# Recognition of a tRNA-splicing endonuclease by a minibinder

Target, a tRNA-splicing endonuclease: MLGYLVGNKVVIRDEKEASKLYNKGKYGTLEENKLTLSLVEALYLVERKKLKVFKGEEELDYDTLLKLAAELEPRFWVRFCVYRDIRKRGYITKTALKYGADFRVYDRGDVPGKDHAKWVLFAVNENDIFDWKRFAAMNRVAHSVRKSLLIGVVDDEGDVTYYEVRWKRP

Starting binder, 72 residues: QIIITEDEDFFIIKLLSSKKGKKSKEVVILTPNDSKFKLSLRKLHKIFRELEEGSDESFKEMVKDGFVVFVN

The binder's first strand pairs with the target strand running from Tyr162 to Lys168. A binder loop and helix cover the neighbouring surface, including target Glu126, Phe130, Trp132 and Phe135. Nothing here is measured in a laboratory: structures and outcomes alike are computed.

Each variant is compared with the parent sequence, the best design so far, which stays in place unless a replacement is stated. Residues numbered above 72 are always the target's, and the rest are the binder's.

## 1. Asp9Tyr + Leu16Ala + Arg42Gln

This variant is predicted to bind worse, and has no reliable pose. The changes remove the charges that pair loop Asp9 with target Arg169 and helical Arg42 with Glu126 and Asp156. They also shorten Leu16, which rests on Tyr162 and Glu164. Any of these losses could matter.

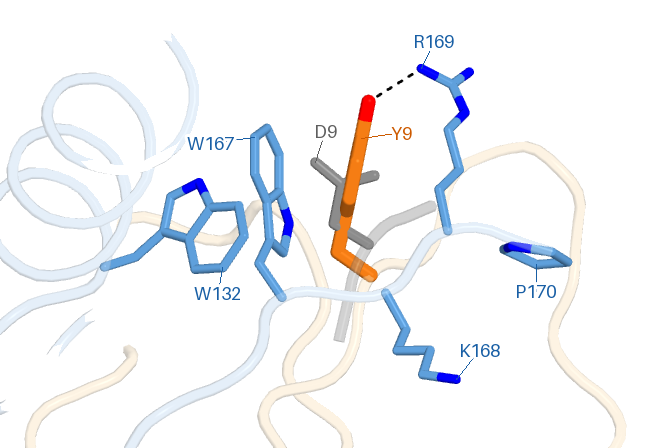
Asp9Tyr near target Trp132, Trp167 and Arg169, with the old side chain gray, the new one orange and the target blue. These views use one predicted model apiece and draw its polar contacts as dashes; a bond that most other predictions lack is treated as absent in the text.

## 2. Asp9His + Asp34Lys + Phe37Tyr

Introducing these three loop changes brings a predicted decline in binding and an uncertain pose. In the parent, Asp34 and Phe37 both touch target Trp132. Asp9 again loses the charge that pairs with Arg169, a shared but unproven cause.

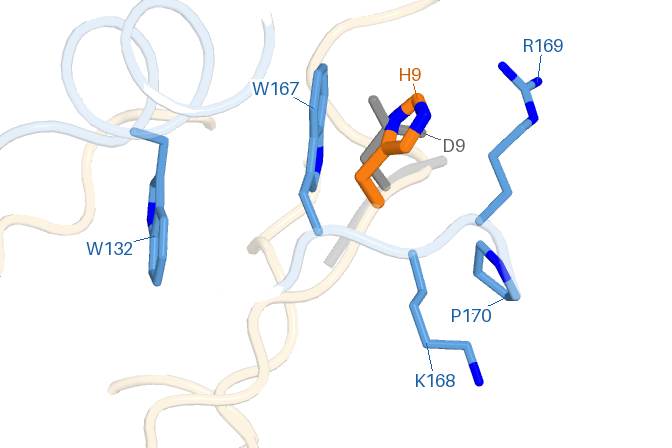
Asp9His near target Trp132, Trp167 and Arg169.

## 3. Glu8Lys

The computed binding outlook for Glu8Lys is positive, and it becomes the parent sequence. Loop Glu8 only grazes target Lys168 and Pro170, and lysine grazes just Pro170. Such faint contacts do not explain the gain.

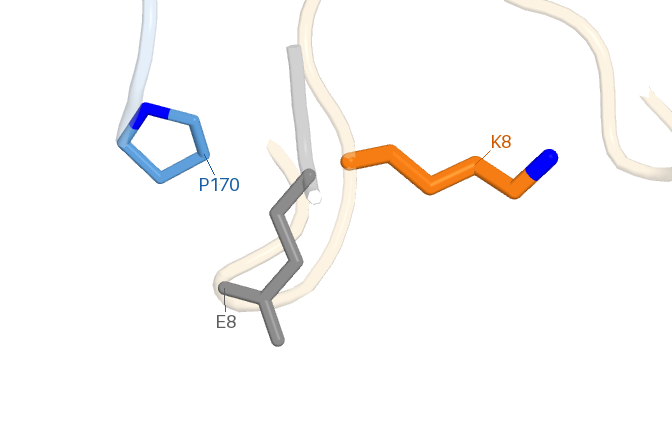
Glu8Lys beside target Pro170.

## 4. Ile4Leu

Grafting Ile4Leu onto the parent leaves its predicted grip essentially unchanged. Neither isomer makes steady contact with the target from this loop position.

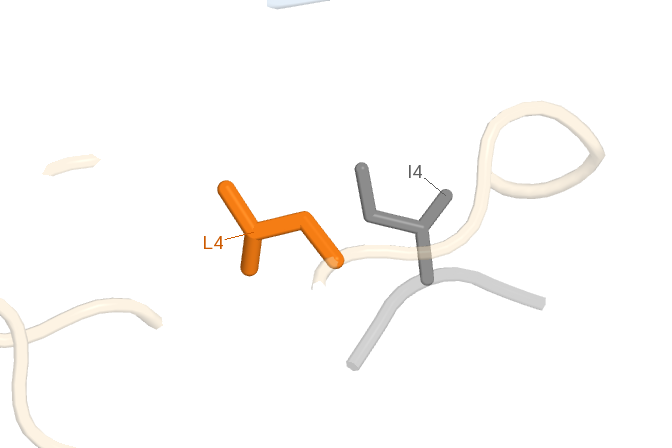
Ile4Leu, with no target residue near enough to draw.

## 5. Phe10Tyr

With Phe10Tyr, the modelled binder holds about as tightly. Both rings lie against target Lys168, and the strand's backbone hydrogen bond to it persists. The added hydroxyl finds no partner on the target.

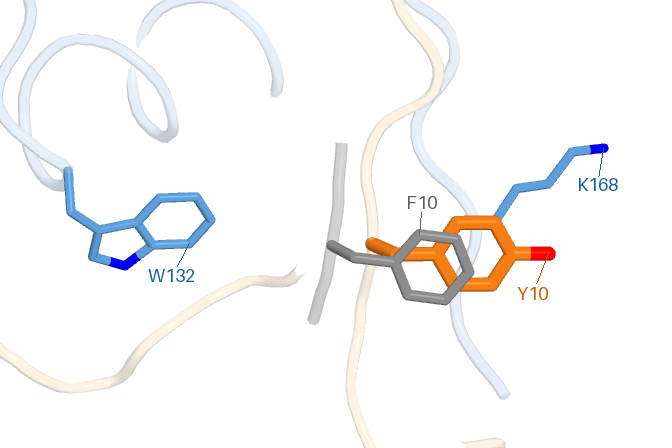
Phe10Tyr with target Trp132 and Lys168.

## 6. Phe10Tyr + Arg42Lys

This variant is predicted to bind much like the parent. Tyr10 behaves as before. Lys42 still touches target Glu126 and hydrogen-bonds to Asn127, but loses both salt bridges and the backbone bond to Glu126, while Asp34 leaves Trp132. Those interactions appear dispensable here.

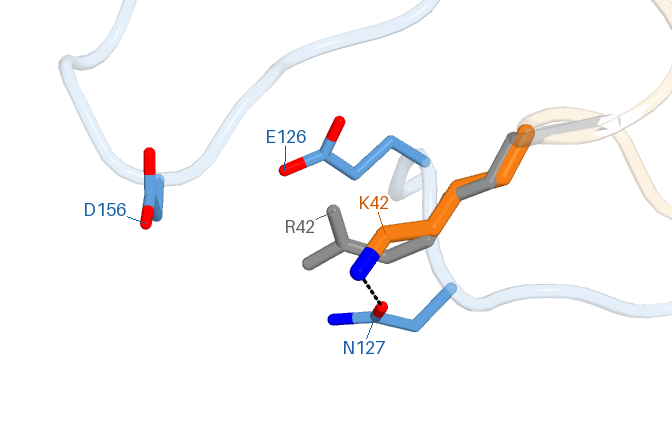
Arg42Lys with target Glu126, Asn127 and Asp156.

## 7. Leu15Val

Introducing Leu15Val lowers predicted binding and leaves the pose unresolved. Leu15 extends from the paired strand onto target Tyr163. Valine suits strands but is one carbon shorter, and may not cover that ring.

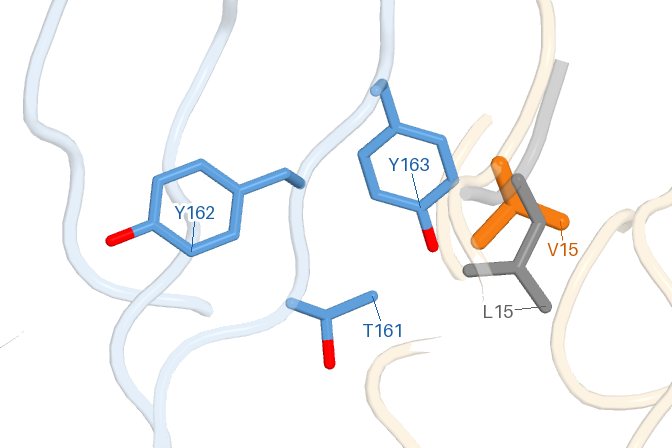
Leu15Val beside target Thr161, Tyr162 and Tyr163.

## 8. Glu6Lys + Ser17Phe

The computed outlook for this pair is roughly neutral. Strand residue Ser17 has no steady target contact, whereas Phe17 meets target Arg89, Tyr91 and Tyr162 and adds a backbone bond to Tyr162. Nearby, Leu16 reaches Trp119, Ser18 bonds to Arg89 and Lys19 pairs with Asp155. Loop residue 6 loses its faint touch on Pro170, and Asp34 leaves Trp132. Why the wider interface brings no gain is unclear.

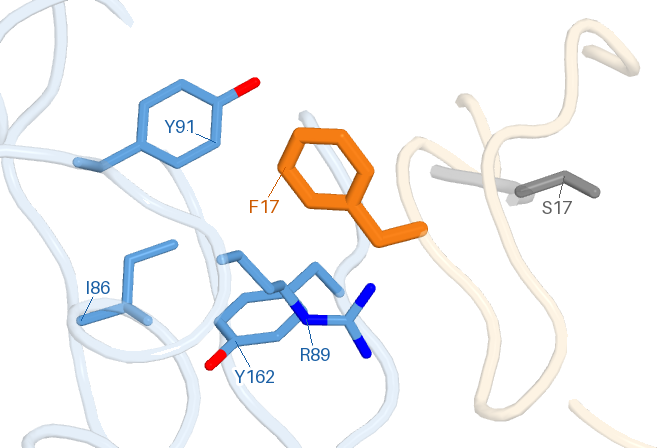
Ser17Phe with target Arg89, Tyr91 and Tyr162, the old binder laid onto the new pose.

## 9. Leu39Met

Grafting Leu39Met onto the parent loosens its predicted grip. This loop residue keeps its backbone bond to target Phe130 but loses contact with Phe135, and Asp34 leaves Trp132. Leucine's forked tip probably fits Phe135 better than an unbranched chain.

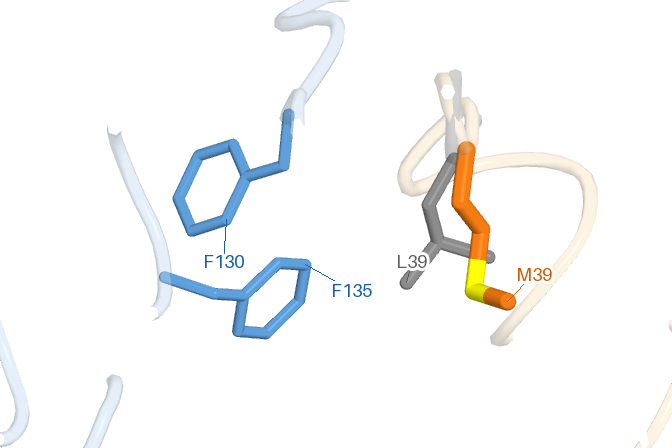
Leu39Met with target Phe130 and Phe135.

## 10. Phe10Tyr + Ile13Arg + Thr31Val

With these changes, the modelled binder holds far less tightly and has no dependable pose. Phe10Tyr is neutral alone, and Thr31Val is a like-sized swap against target Trp132. The likeliest cause is Ile13Arg, which puts a charge where the strand meets Phe135 and Tyr163.

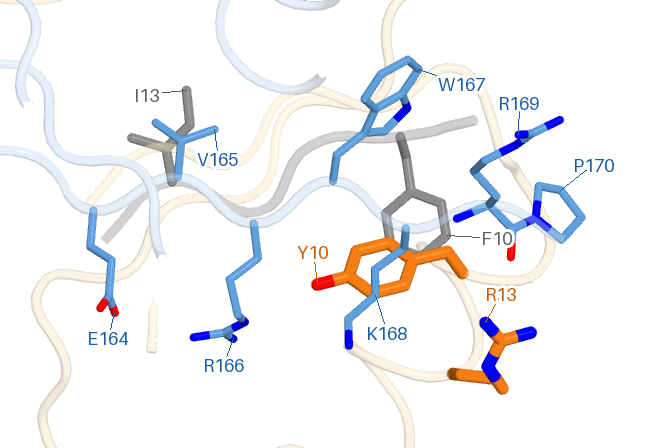
Phe10Tyr and Ile13Arg along target Glu164 to Pro170, the variant laid onto the earlier pose.

## 11. Lys38Trp

The Lys38Trp variant is predicted to bind worse. Both side chains rest on target Ile129. Although Pro32 gains contact with Trp132, Asp34 loses it, and Arg42 loses its bridge to Asp156. Variant 6 tolerates those losses, so the contacts leave this decline unexplained.

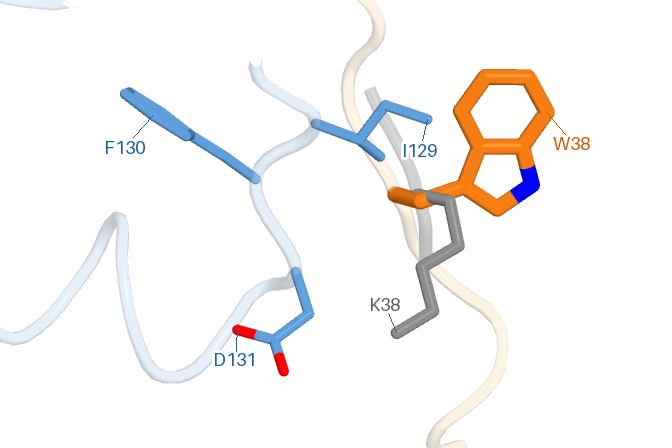
Lys38Trp beside target Ile129, Phe130 and Asp131.

## 12. Phe48Lys

Introducing Phe48Lys produces a steep predicted decline, with no reliable pose. Phe48 reaches from the helix to target Tyr163, alongside Leu15 and Leu44. A charged, flexible chain presumably disrupts this hydrophobic cluster.

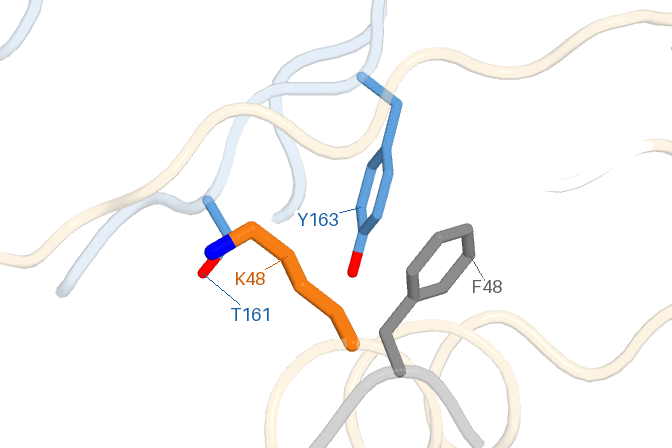
Phe48Lys near target Thr161 and Tyr163.

## 13. Glu6Asp + Lys14Met + Arg42Leu

The computed outlook for this trio is strongly negative, and its pose is uncertain. Glu6 is peripheral, and Lys14 bonds to target Glu164 through its backbone, as methionine could. Leu42, unlike arginine or lysine, offers no polar side chain to Glu126 and Asn127, a plausible though untested explanation.

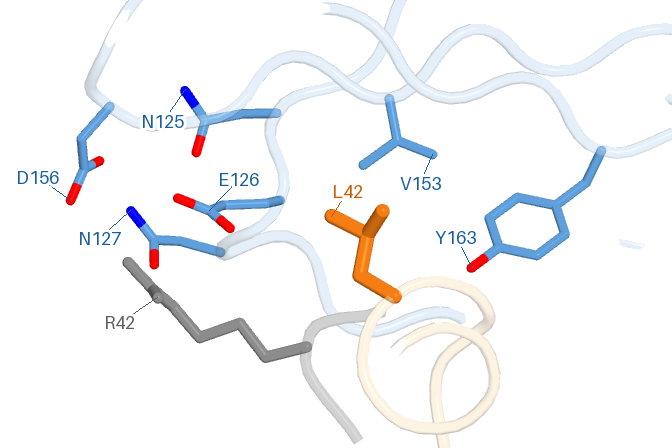
Arg42Leu near target Glu126, Asn127 and Asp156, the variant laid onto the earlier pose.

## 14. Phe10Tyr + Asp34Lys + Leu41Met

Grafting these changes onto the parent improves its predicted grip, and all three are carried forward. Tyr10 stays on target Lys168 and Lys34 on Trp132. Helical Met41, like leucine, touches Val124, Glu126, Asp128, Phe130 and Val153. Its flexibility may suit this pocket, but unchanged contacts cannot reveal which change helps.

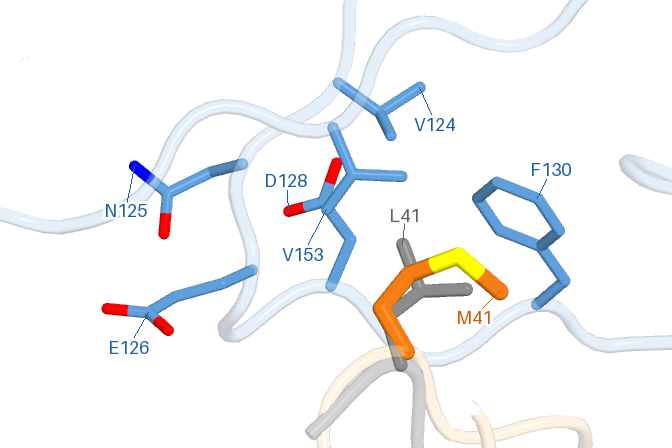
Leu41Met among target Val124, Glu126, Asp128, Phe130 and Val153.

## 15. Thr31Leu + Leu39Ile

With this pair, the modelled binder holds far less tightly. Leu31 stays on target Trp132. Ile39 keeps the backbone bond but no longer nestles against Phe130 and Phe135. Ile13 picks up Phe135, while Met41 loses Val124 and Asp128. As with Leu39Met, shape at position 39 seems important, though Leu31 may contribute.

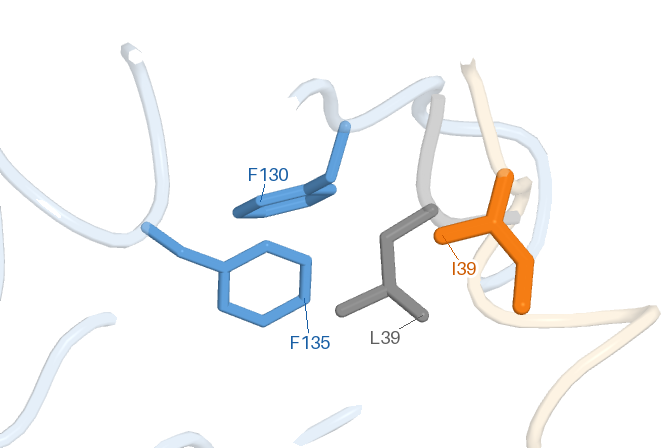
Leu39Ile with target Phe130 and Phe135.

## 16. Ile13Tyr

The Ile13Tyr variant is predicted to bind far worse. Residue 13 keeps target Val165 but trades Tyr163 for Phe135. Met41 also meets Phe135, and loses Val124 and Asp128. The larger ring apparently forces the hydrophobic core of the interface to rearrange.

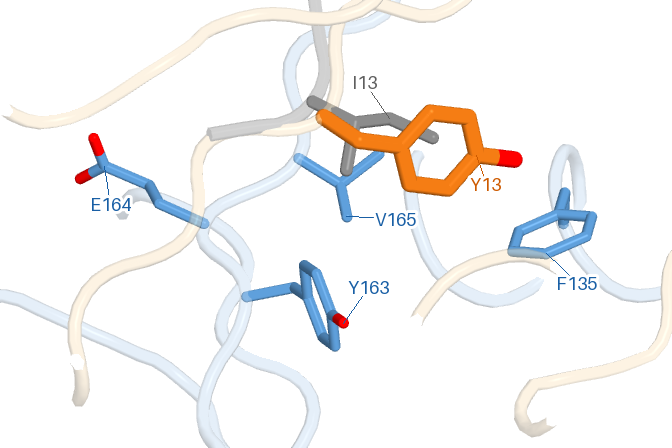
Ile13Tyr among target Phe135, Tyr163 and Val165.

## 17. Lys8Met + Ile13Asn + Thr31Leu

Introducing these changes causes a large predicted decline and leaves no trustworthy pose. Lys8 only brushes target Lys168 to Pro170, and Thr31 lies on Trp132. Polar Asn13 probably suits Tyr163 and Val165 poorly, although Thr31Leu also appears in the weakened variant 15.

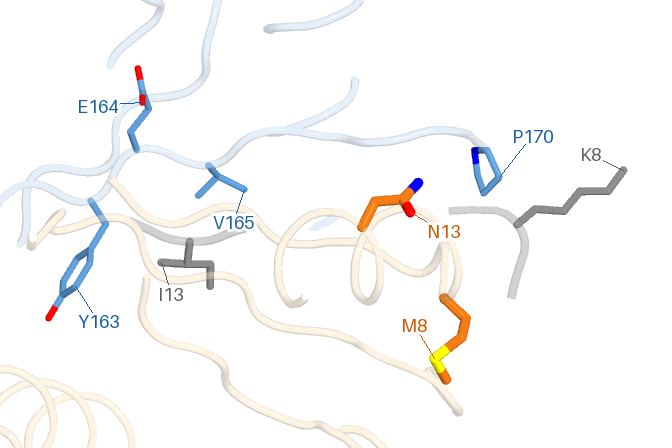
Ile13Asn and Lys8Met near target Tyr163, Val165 and Pro170, the variant laid onto the earlier pose.

## 18. Ser17Phe + Thr31Val

The computed outlook for this pair is strongly positive, and both changes are kept. Phe17 again meets target Arg89, Tyr91 and Tyr162, extending the backbone pairing. Leu16 exchanges Glu164 for Trp119, Ser18 bonds to Arg89 and Lys19 touches Asp159, while Glu26 loses its bridge to Arg166. Val31 presents a methyl in place of a hydroxyl, which may suit Trp132. Since Ser17Phe brings no gain in variant 8, with another partner and parent, neither change earns sole credit.

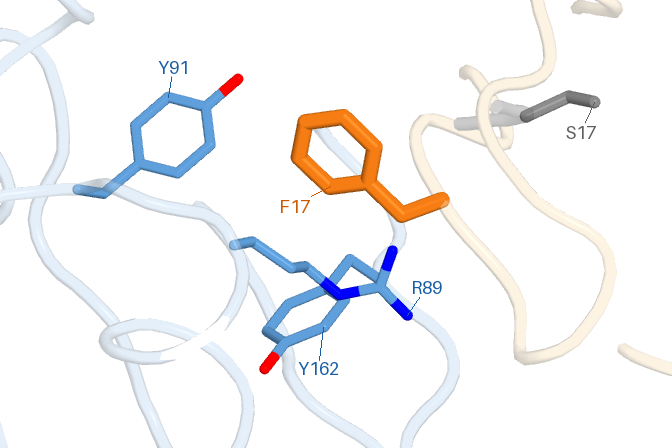
Ser17Phe with target Arg89, Tyr91 and Tyr162.

## What the target asks of a binder

Variant 18 is the best design overall, with a confidently modelled interface and far better predicted binding than the start. It carries Glu8Lys, Phe10Tyr, Ser17Phe, Thr31Val, Asp34Lys and Leu41Met.

Final sequence: QIIITEDKDYFIIKLLFSKKGKKSKEVVILVPNKSKFKLSMRKLHKIFRELEEGSDESFKEMVKDGFVVFVN

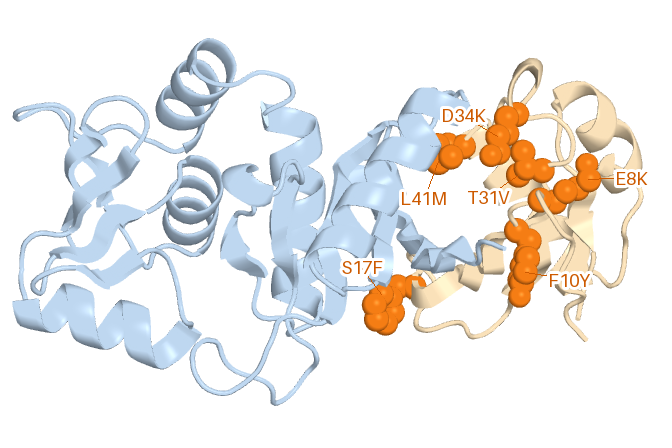
The final complex, with the target pale blue, the binder pale orange and the changed side chains as orange spheres.

The predictions favor a binder strand paired along target Tyr162 to Lys168 and backed by closely fitted hydrophobic residues. Ile13, Leu15 and Phe48 surround Tyr163, while Leu39 meets Phe135 and Met41 sits by Val124, Phe130 and Val153. Phe17 against Arg89, Tyr91 and Tyr162 is favored in combination with Val31 on Trp132. Position 10 accepts phenylalanine or tyrosine, position 8 prefers lysine to glutamate, and position 42 accepts arginine or lysine beside Glu126.

The predictions disfavor a bulky ring at 13 or 38, a shorter chain at 15, methionine at 39 and lysine at 48. Combined changes also caution against polar residues at 13, isoleucine at 39, leucine at 31, and losing the charge at 9 or 42. In the hydrophobic core, the exact shape of a side chain appears to matter as well as its nonpolar character.